The target is the chloroplastic 30S ribosomal protein 3 from Malpighiales, possibly a single domain of it.

Target sequence: MEKPRIVLKLIWMHKAIGVALDQVIPGFGTIPLSPYYFWPKEDAWEQLKMLLESKPWISRKQMHILLNQATDVINLWQESKSFSMRASGVWFFGLG

Starting nanobody, numbered sequentially along the chain: QVQLVESGGGLVQAGDSLRLSCAASGRNFGYYDMGWFRQAPGKERERVASIRRLGGNTDYADSVKGRFTISRDNAKRTLYLQMNTLKPEDTAVYYCAATDFDDTRYWGQGTQVTVSS

The predicted pose of the binder on its target:
């Protein structure tokens, strides 16, 4: 395994969005790299950045991708607050 | 990484209002903390207002608190500065700035605001 695959995991709720990172293990599933951080009560983006910086095996390019994904989903969540949200649960961002 | 273009500057009278806009090109506008800076002739460039990448957290220079309001629309990739109760000392070139998580700062070319007595 030359490069670890890391995915953003979400908990989408009416008053908060939780974000966390999992590592994908081919053939096994995922294992958590972080707890969930909940926006807006805490600065979830900054918490993810600090976590990613603490792991020297994660490249800066991977960090950029993951932090951009976190930005996108938090912005999407904030924009959706003008509409009733019907879905809740865990989502993996970037998985088709 | 990001290109910034300011607009909305001009000549106004003291007491007037003016709204500046900063259009960002690129797909990662929300990636950047954003700010407005200004530079009067013969002075150092100074921070006027800033807003965190996800919105909500704003900060202002003491000289503009209560008069200026920074905002952003991430869907339109646009940063705004609403300037109310303008004073002659607000005369400056106003610059839009974007700061990434590596603290690299990117600048627009600026827009002139001139406030006459």
């Amino acid at each position: 395994m030359e490069k670890p695959r890391i995915v953003l995991k979400l908990i989408w709720m009416h008053k908060a969005i939780g974000v966390a990172l999992d590592q994908v293990i081919p053939g096994f599933g995922t294992i958590p790299l972080s707890p969930y951080y909940f926006w807006p009560k805490e600065d979830a983006w900054e918490q993810l950045k600090m976590l990613l910086e603490s792991k020297p095996w994660i490249s800066r390019k991977q960090m950029h991708i993951l932090l951009n994904q976190a930005t996108d989903v938090i912005n999407l969540w904030q924009e959706s607050k003008s509409f009733s949200m019907r879905a809740s649960g865990v989502w993996f961002f970037g998985l088709g | 990484q990001v290109q910034l273009v300011e607009s909305g500057g001009g000549l106004v009278q003291a007491g007037d209002s003016l709204r500046l806009s900063c259009a960002a090109s690129g797909r990662n506008f929300g990636y950047y903390d954003m700010g407005w800076f200004r530079q009067a002739p013969g002075k150092e460039r100074e921070r006027v207002a800033s807003i965190r990448r996800l919105g909500g957290n704003t900060d202002y220079a003491d000289s503009v608190k209560g008069r200026f309001t920074i905002s952003r629309d991430n869907a339109k990739r646009t940063l705004y500065l609403q300037m109310n109760t303008l004073k002659p000392e607000d005369t400056a070139v106003y610059y839009c700035a974007a700061t990434d998580f590596d603290d690299t700062r990117y600048w627009g070319q600026g827009t002139q605001v001139t406030v006459s007595s």

Every structure and effect on binding described here comes from computation, not from the bench.

## Mutant 1: position 101

If phenylalanine 101 in the binder's CDR3 is changed to leucine, the binder is predicted to bind better. The starting design has no reliable pose, so the old contacts are unknown. Leu101 rests against the target's Trp45, His64 and Leu67, a largely nonpolar patch that plausibly suits it. This mutant becomes the running best.

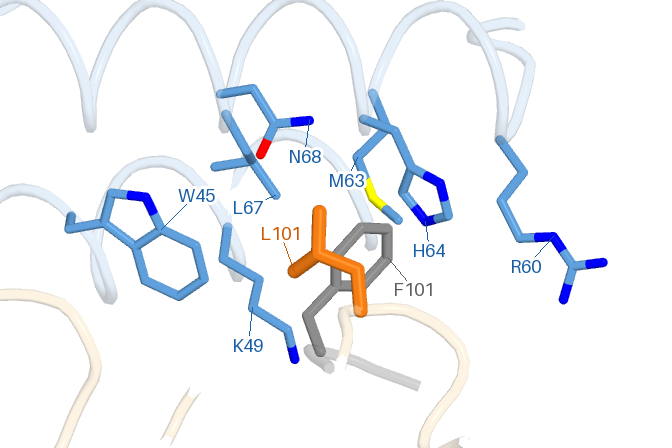
Phenylalanine 101 to leucine near Trp45, His64 and Leu67, with the old side chain gray, the new one orange and target residues blue. Here and below, any dashes link polar atoms that lie close in one sampled model; the text goes by what most predictions agree on, which may be fewer bonds.

## Mutant 2: position 53

Given arginine 53 to serine in CDR2, the mutant is expected to fall short of the running best. Arg53 lies against the target's Trp45, whereas serine only makes a backbone hydrogen bond to the target's Asn75. Hydrogen bonds come and go elsewhere, and the binder loses both Arg52's salt bridge to Glu46 and Leu101's contact with Leu67. Arginine stays.

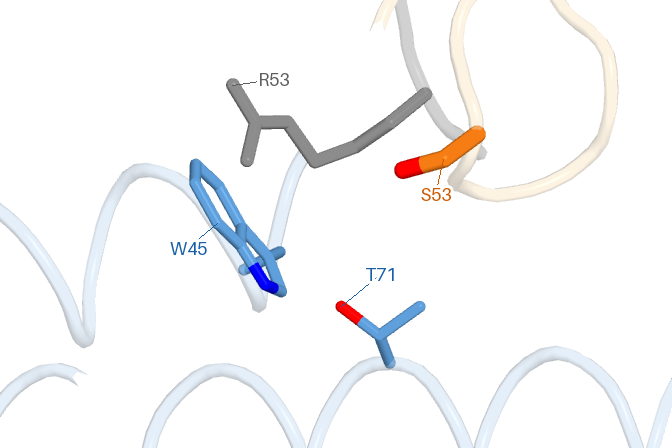
Arginine 53 to serine, with the target's Trp45 and Thr71.

## Mutant 3: position 31

Once tyrosine 31 in CDR1 becomes asparagine, predicted affinity is lower. Tyr31 covers the target's Asn68, Thr71 and Asp72 and hydrogen-bonds to Asp72. Asparagine touches and hydrogen-bonds to the first two but misses Asp72, which suggests that reach matters here. Tyrosine stays.

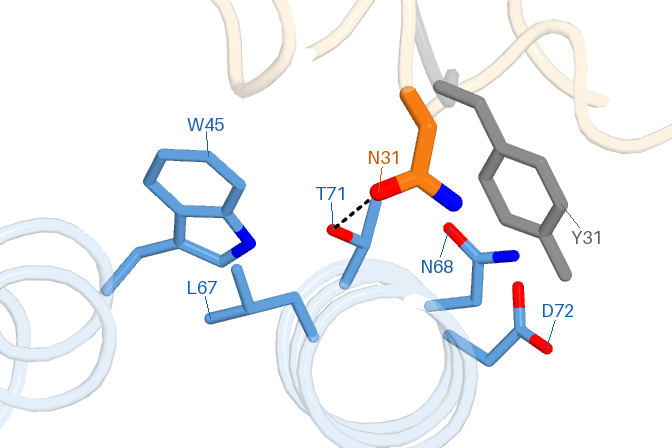
Tyrosine 31 to asparagine, with the target's Asn68, Thr71 and Asp72.

## Mutant 4: position 30

Changing glycine 30 in CDR1 to serine should, by prediction, improve binding. Glycine grazes the target's Thr71 and Asn75, and serine adds only a faint touch on Asp72. These contacts explain little, though serine may steady the loop. The change joins the running best.

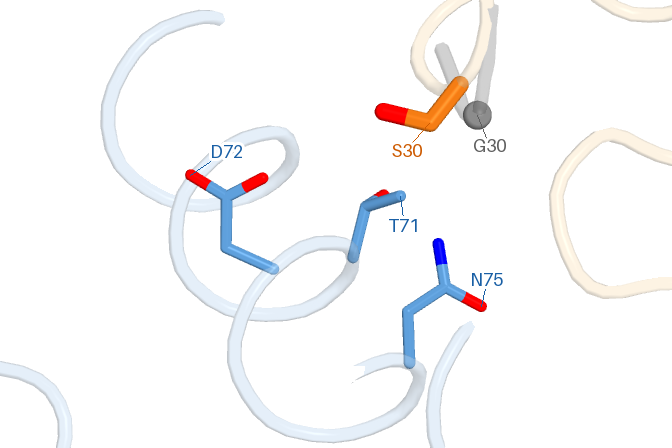
Glycine 30 to serine, with the target's Thr71, Asp72 and Asn75.

## Mutant 5: position 30

Given serine 30 to threonine, the mutant is expected to trail the running best. Both residues brush the target's Thr71, Asp72 and Asn75, so the contacts do not show why the extra methyl group hurts. Serine stays.

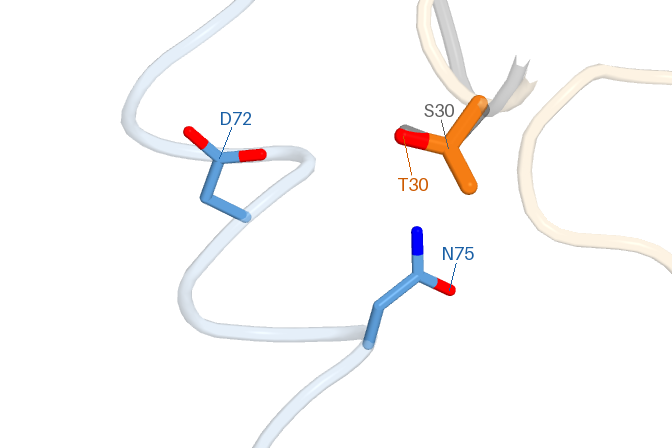
Serine 30 to threonine, with the target's Asp72 and Asn75.

## Mutant 6: position 101

With leucine 101 changed to serine, computed affinity drops. Serine still touches the target's Trp45 and Leu67, trades packing on His64 for a hydrogen bond, and bonds to Lys49 through its backbone. The binder's Asp102 now leans on His64, and its Asp103 pairs with Lys49. These gains apparently cannot replace leucine's nonpolar bulk, and leucine stays.

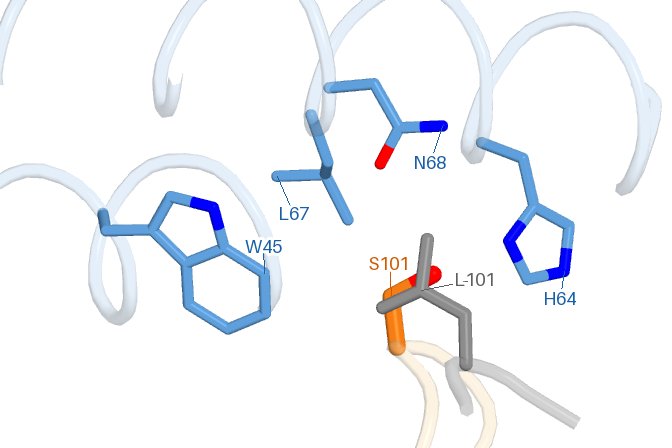
Leucine 101 to serine, with the target's Trp45, His64 and Leu67.

## Mutant 7: position 54

If leucine 54 in CDR2 is changed to valine, the binder is predicted to bind far better. Valine keeps leucine's contacts with the target's Trp39, Trp45 and Ile74 but gives up Thr71, while the binder's Gly55 gains a backbone hydrogen bond to Asn75. The shorter side chain may let the loop settle closer while still filling this hydrophobic patch. This is the new running best.

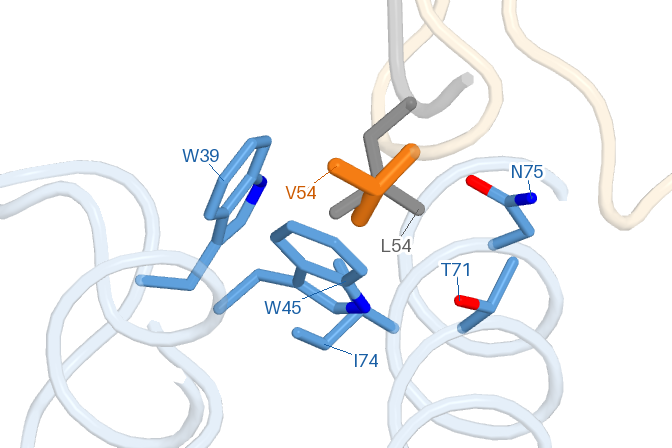
Leucine 54 to valine, with the target's Trp39, Trp45, Thr71, Ile74 and Asn75.

## Mutant 8: position 30

Given serine 30 to proline, the mutant is expected to roughly equal the running best. Serine now skims the target's Thr71 and Asp72, and proline only Thr71, so the hydroxyl seems dispensable. With no clear gain, serine stays.

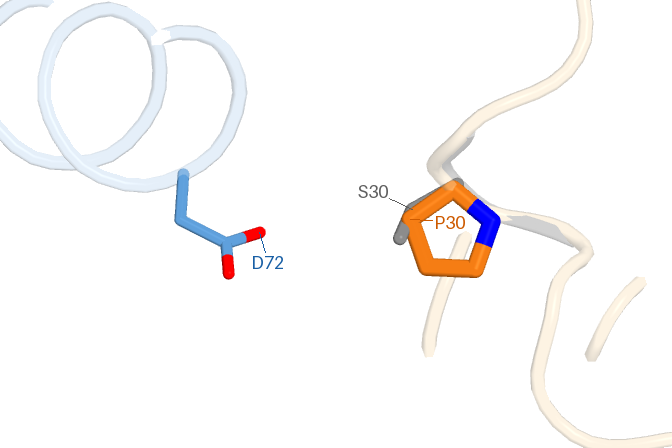
Serine 30 to proline, with the target's Asp72.

## Mutant 9: position 101

Once leucine 101 becomes aspartate, modelled affinity is lower. Aspartate still meets the target's Trp45, His64 and Leu67, adding a hydrogen bond to His64 and a backbone one to Lys49. The binder's Asp103 pairs with Lys49, and its Val54 shifts from Ile74 to Thr71. Stripping water from a charge beside nonpolar residues probably costs more than these bonds return. Leucine stays.

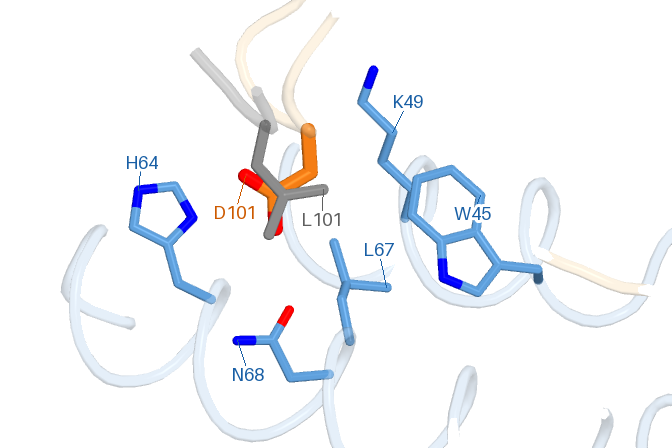
Leucine 101 to aspartate, with the target's Trp45, Lys49, His64 and Leu67.

## Mutant 10: position 31

If tyrosine 31 is changed to asparagine, now alongside Ser30 and Val54, predicted binding is worse. Asparagine touches and hydrogen-bonds to only the target's Asn68, abandoning tyrosine's contacts with Thr71 and Asp72. It again looks too short, and tyrosine stays.

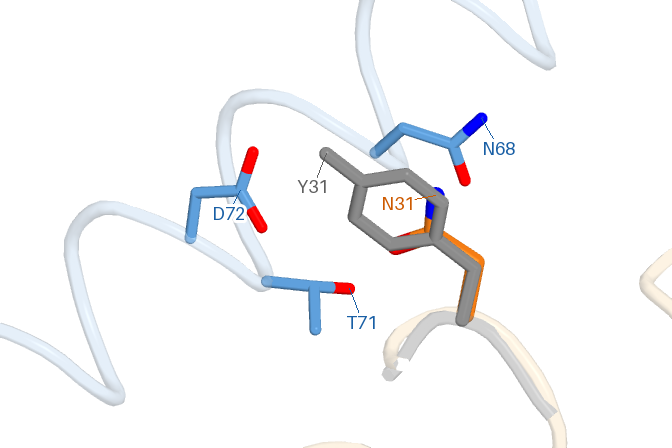
Tyrosine 31 to asparagine, with the target's Asn68, Thr71 and Asp72.

## Mutant 11: position 31

Given tyrosine 31 to serine, the mutant is expected to bind less well than the running best. Serine scarcely reaches the target's Asn68 and loses Thr71 and Asp72, although the binder's Val54 picks up Thr71. A hydroxyl without the ring to carry it seems of little use, so tyrosine stays.

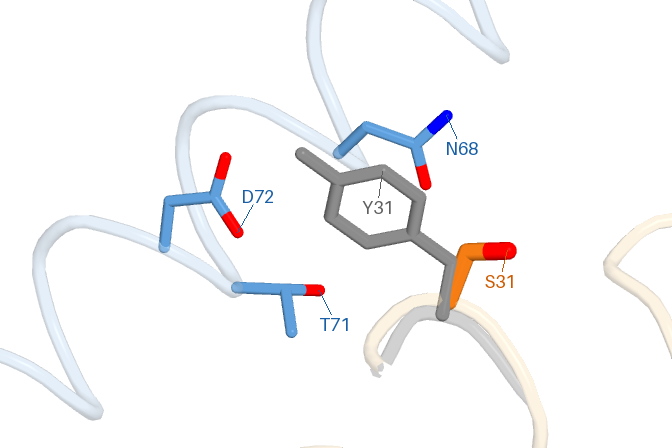
Tyrosine 31 to serine, with the target's Asn68, Thr71 and Asp72.

## Mutant 12: position 53

Once arginine 53 becomes isoleucine, predicted affinity is far lower. In the running best, Arg53 lies across the target's Trp45 and Thr71 and bonds to Asn75 through its backbone. Isoleucine keeps only that bond, and a new salt bridge from the binder's Asp103 to Lys49 does not compensate. Hydrophobicity seems no substitute for arginine's length and flat, charged tip. Arginine stays.

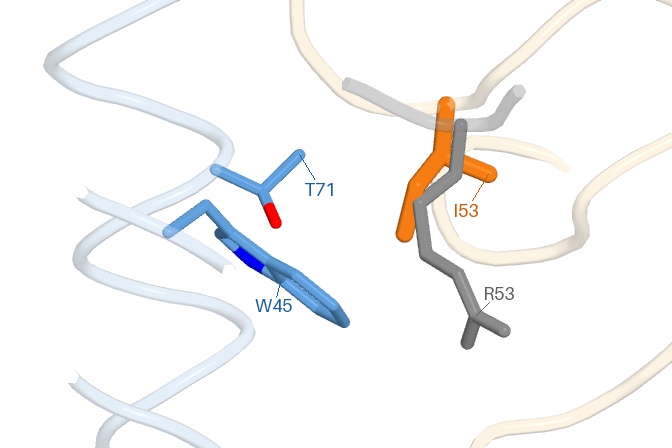
Arginine 53 to isoleucine, with the target's Trp45 and Thr71.

## Mutant 13: position 54

If valine 54 is changed to glutamate, the binder is predicted to bind far worse. Glutamate still touches the target's Trp39 and Trp45 but loses Ile74 and brings its negative charge close to Asp43, and the pose shifts. Repulsion and a charge in a hydrophobic patch probably both contribute. Valine stays.

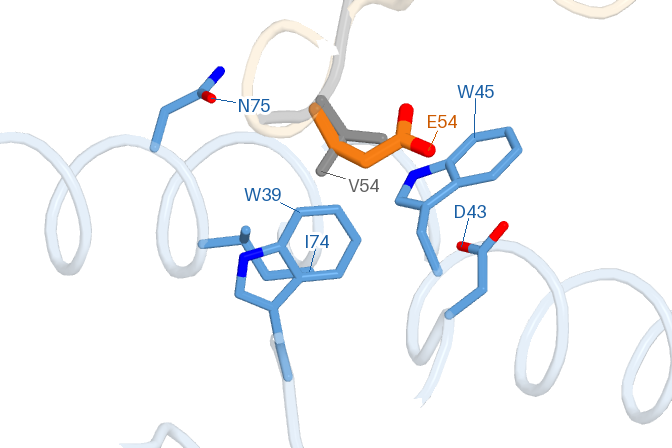
Valine 54 to glutamate, with the target's Trp39, Asp43, Trp45 and Ile74.

## Mutant 14: position 102

Given aspartate 102 to glutamate in CDR3, the mutant is expected to bind about as well as the running best. Both acids form a salt bridge with the target's Arg60 and a hydrogen bond to His64, and glutamate also rests against His64. Either length appears to deliver the charge, and aspartate stays.

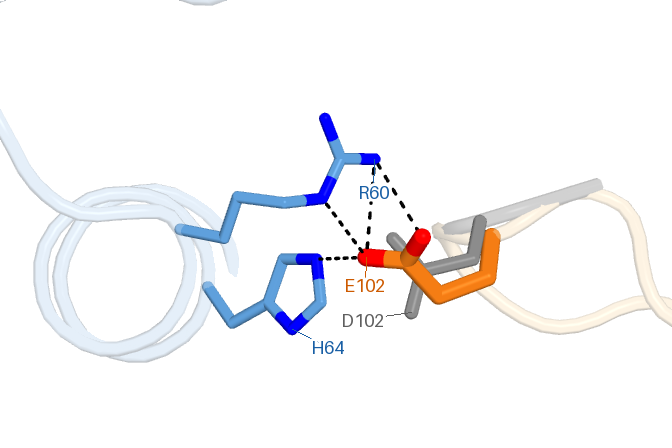
Aspartate 102 to glutamate, with the target's Arg60 and His64.

## Mutant 15: position 31

With tyrosine 31 changed to leucine, computed affinity falls. Leucine keeps contact with the target's Asn68 and Thr71 but neither touches nor hydrogen-bonds to Asp72. Nonpolar bulk alone seems insufficient on this polar stretch of helix, so tyrosine stays.

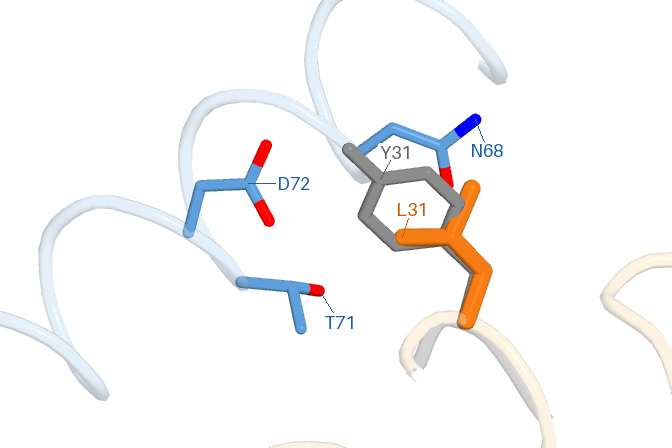
Tyrosine 31 to leucine, with the target's Asn68, Thr71 and Asp72.

## Mutant 16: position 57

If asparagine 57 in CDR2 is changed to glycine, the binder is predicted to bind about equally well. Asparagine only grazes the target's Trp39, and glycine makes no lasting contact, so there was probably little to lose. Asparagine stays.

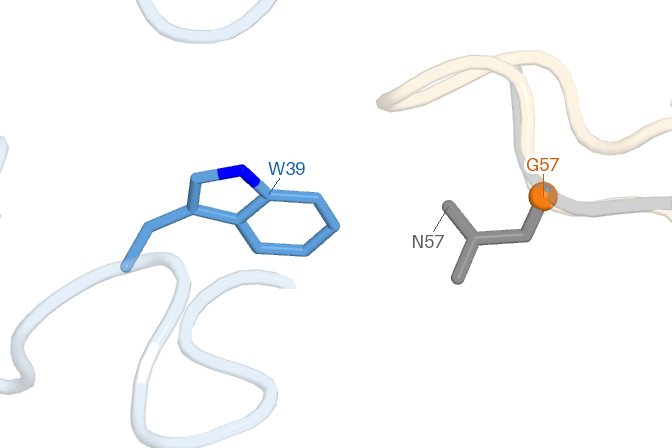
Asparagine 57 to glycine, with the target's Trp39.

## Mutant 17: position 53

Given arginine 53 to proline, the mutant is expected to fall short of the running best. Proline keeps the backbone bond to the target's Asn75 but leaves Trp45 and Thr71, the latter now touched by the binder's Val54. As with serine and isoleucine, losing Trp45 is a likely cause. Arginine stays.

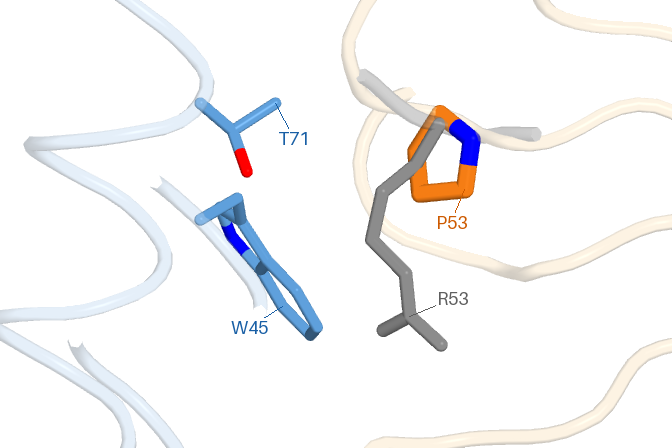
Arginine 53 to proline, with the target's Trp45 and Thr71.

## Mutant 18: position 101

Once leucine 101 becomes isoleucine, predicted affinity is essentially unchanged. Isoleucine covers the same target residues, Trp45, His64 and Leu67, and adds a backbone bond to Lys49. The binder's Asp103 pairs with Lys49, and its Val54 trades Ile74 for Thr71. Aspartate brought similar rearrangements and fared worse, which points to nonpolar character as the difference. Leucine stays.

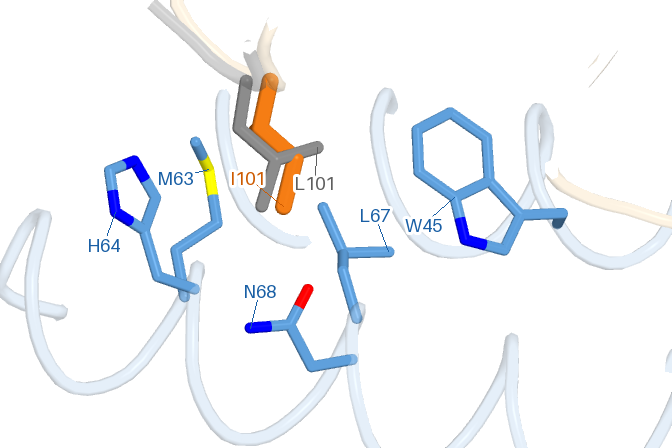
Leucine 101 to isoleucine, with the target's Trp45, His64 and Leu67.

## What the target wants

The best design overall is mutant 7, which combines glycine 30 to serine, leucine 54 to valine and phenylalanine 101 to leucine. It has a confidently modelled interface and is predicted to bind far better than the starting design.

Final sequence: QVQLVESGGGLVQAGDSLRLSCAASGRNFSYYDMGWFRQAPGKERERVASIRRVGGNTDYADSVKGRFTISRDNAKRTLYLQMNTLKPEDTAVYYCAATDLDDTRYWGQGTQVTVSS

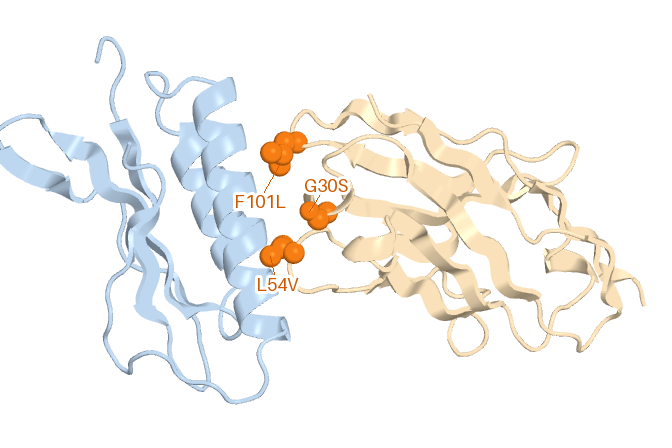
The final complex, with the target pale blue, the binder pale orange and side chains that differ from the start as orange spheres.

The predictions favor surrounding the target's Trp45 with three binder residues: a long arginine at 53, a compact valine at 54 that also meets Trp39 and Ile74, and leucine or isoleucine at 101 against His64 and Leu67. They also favor tyrosine at 31, spanning Asn68, Thr71 and Asp72.

Polar contacts complete the modelled interface. Either acid at binder position 102 pairs with the target's Arg60 and His64. The binder's Arg52 pairs with Asp43 and its Gly55 backbone bonds to Asn75 and Gln78, though neither position is varied here. Positions 30 and 57 make little contact, but serine or proline is preferred at 30.

The predictions argue against shorter side chains at 31 and 53, a negative charge at 54, and serine or aspartate at 101. On this surface, extra hydrogen bonds and salt bridges do not appear to repay the loss of a well-fitted side chain.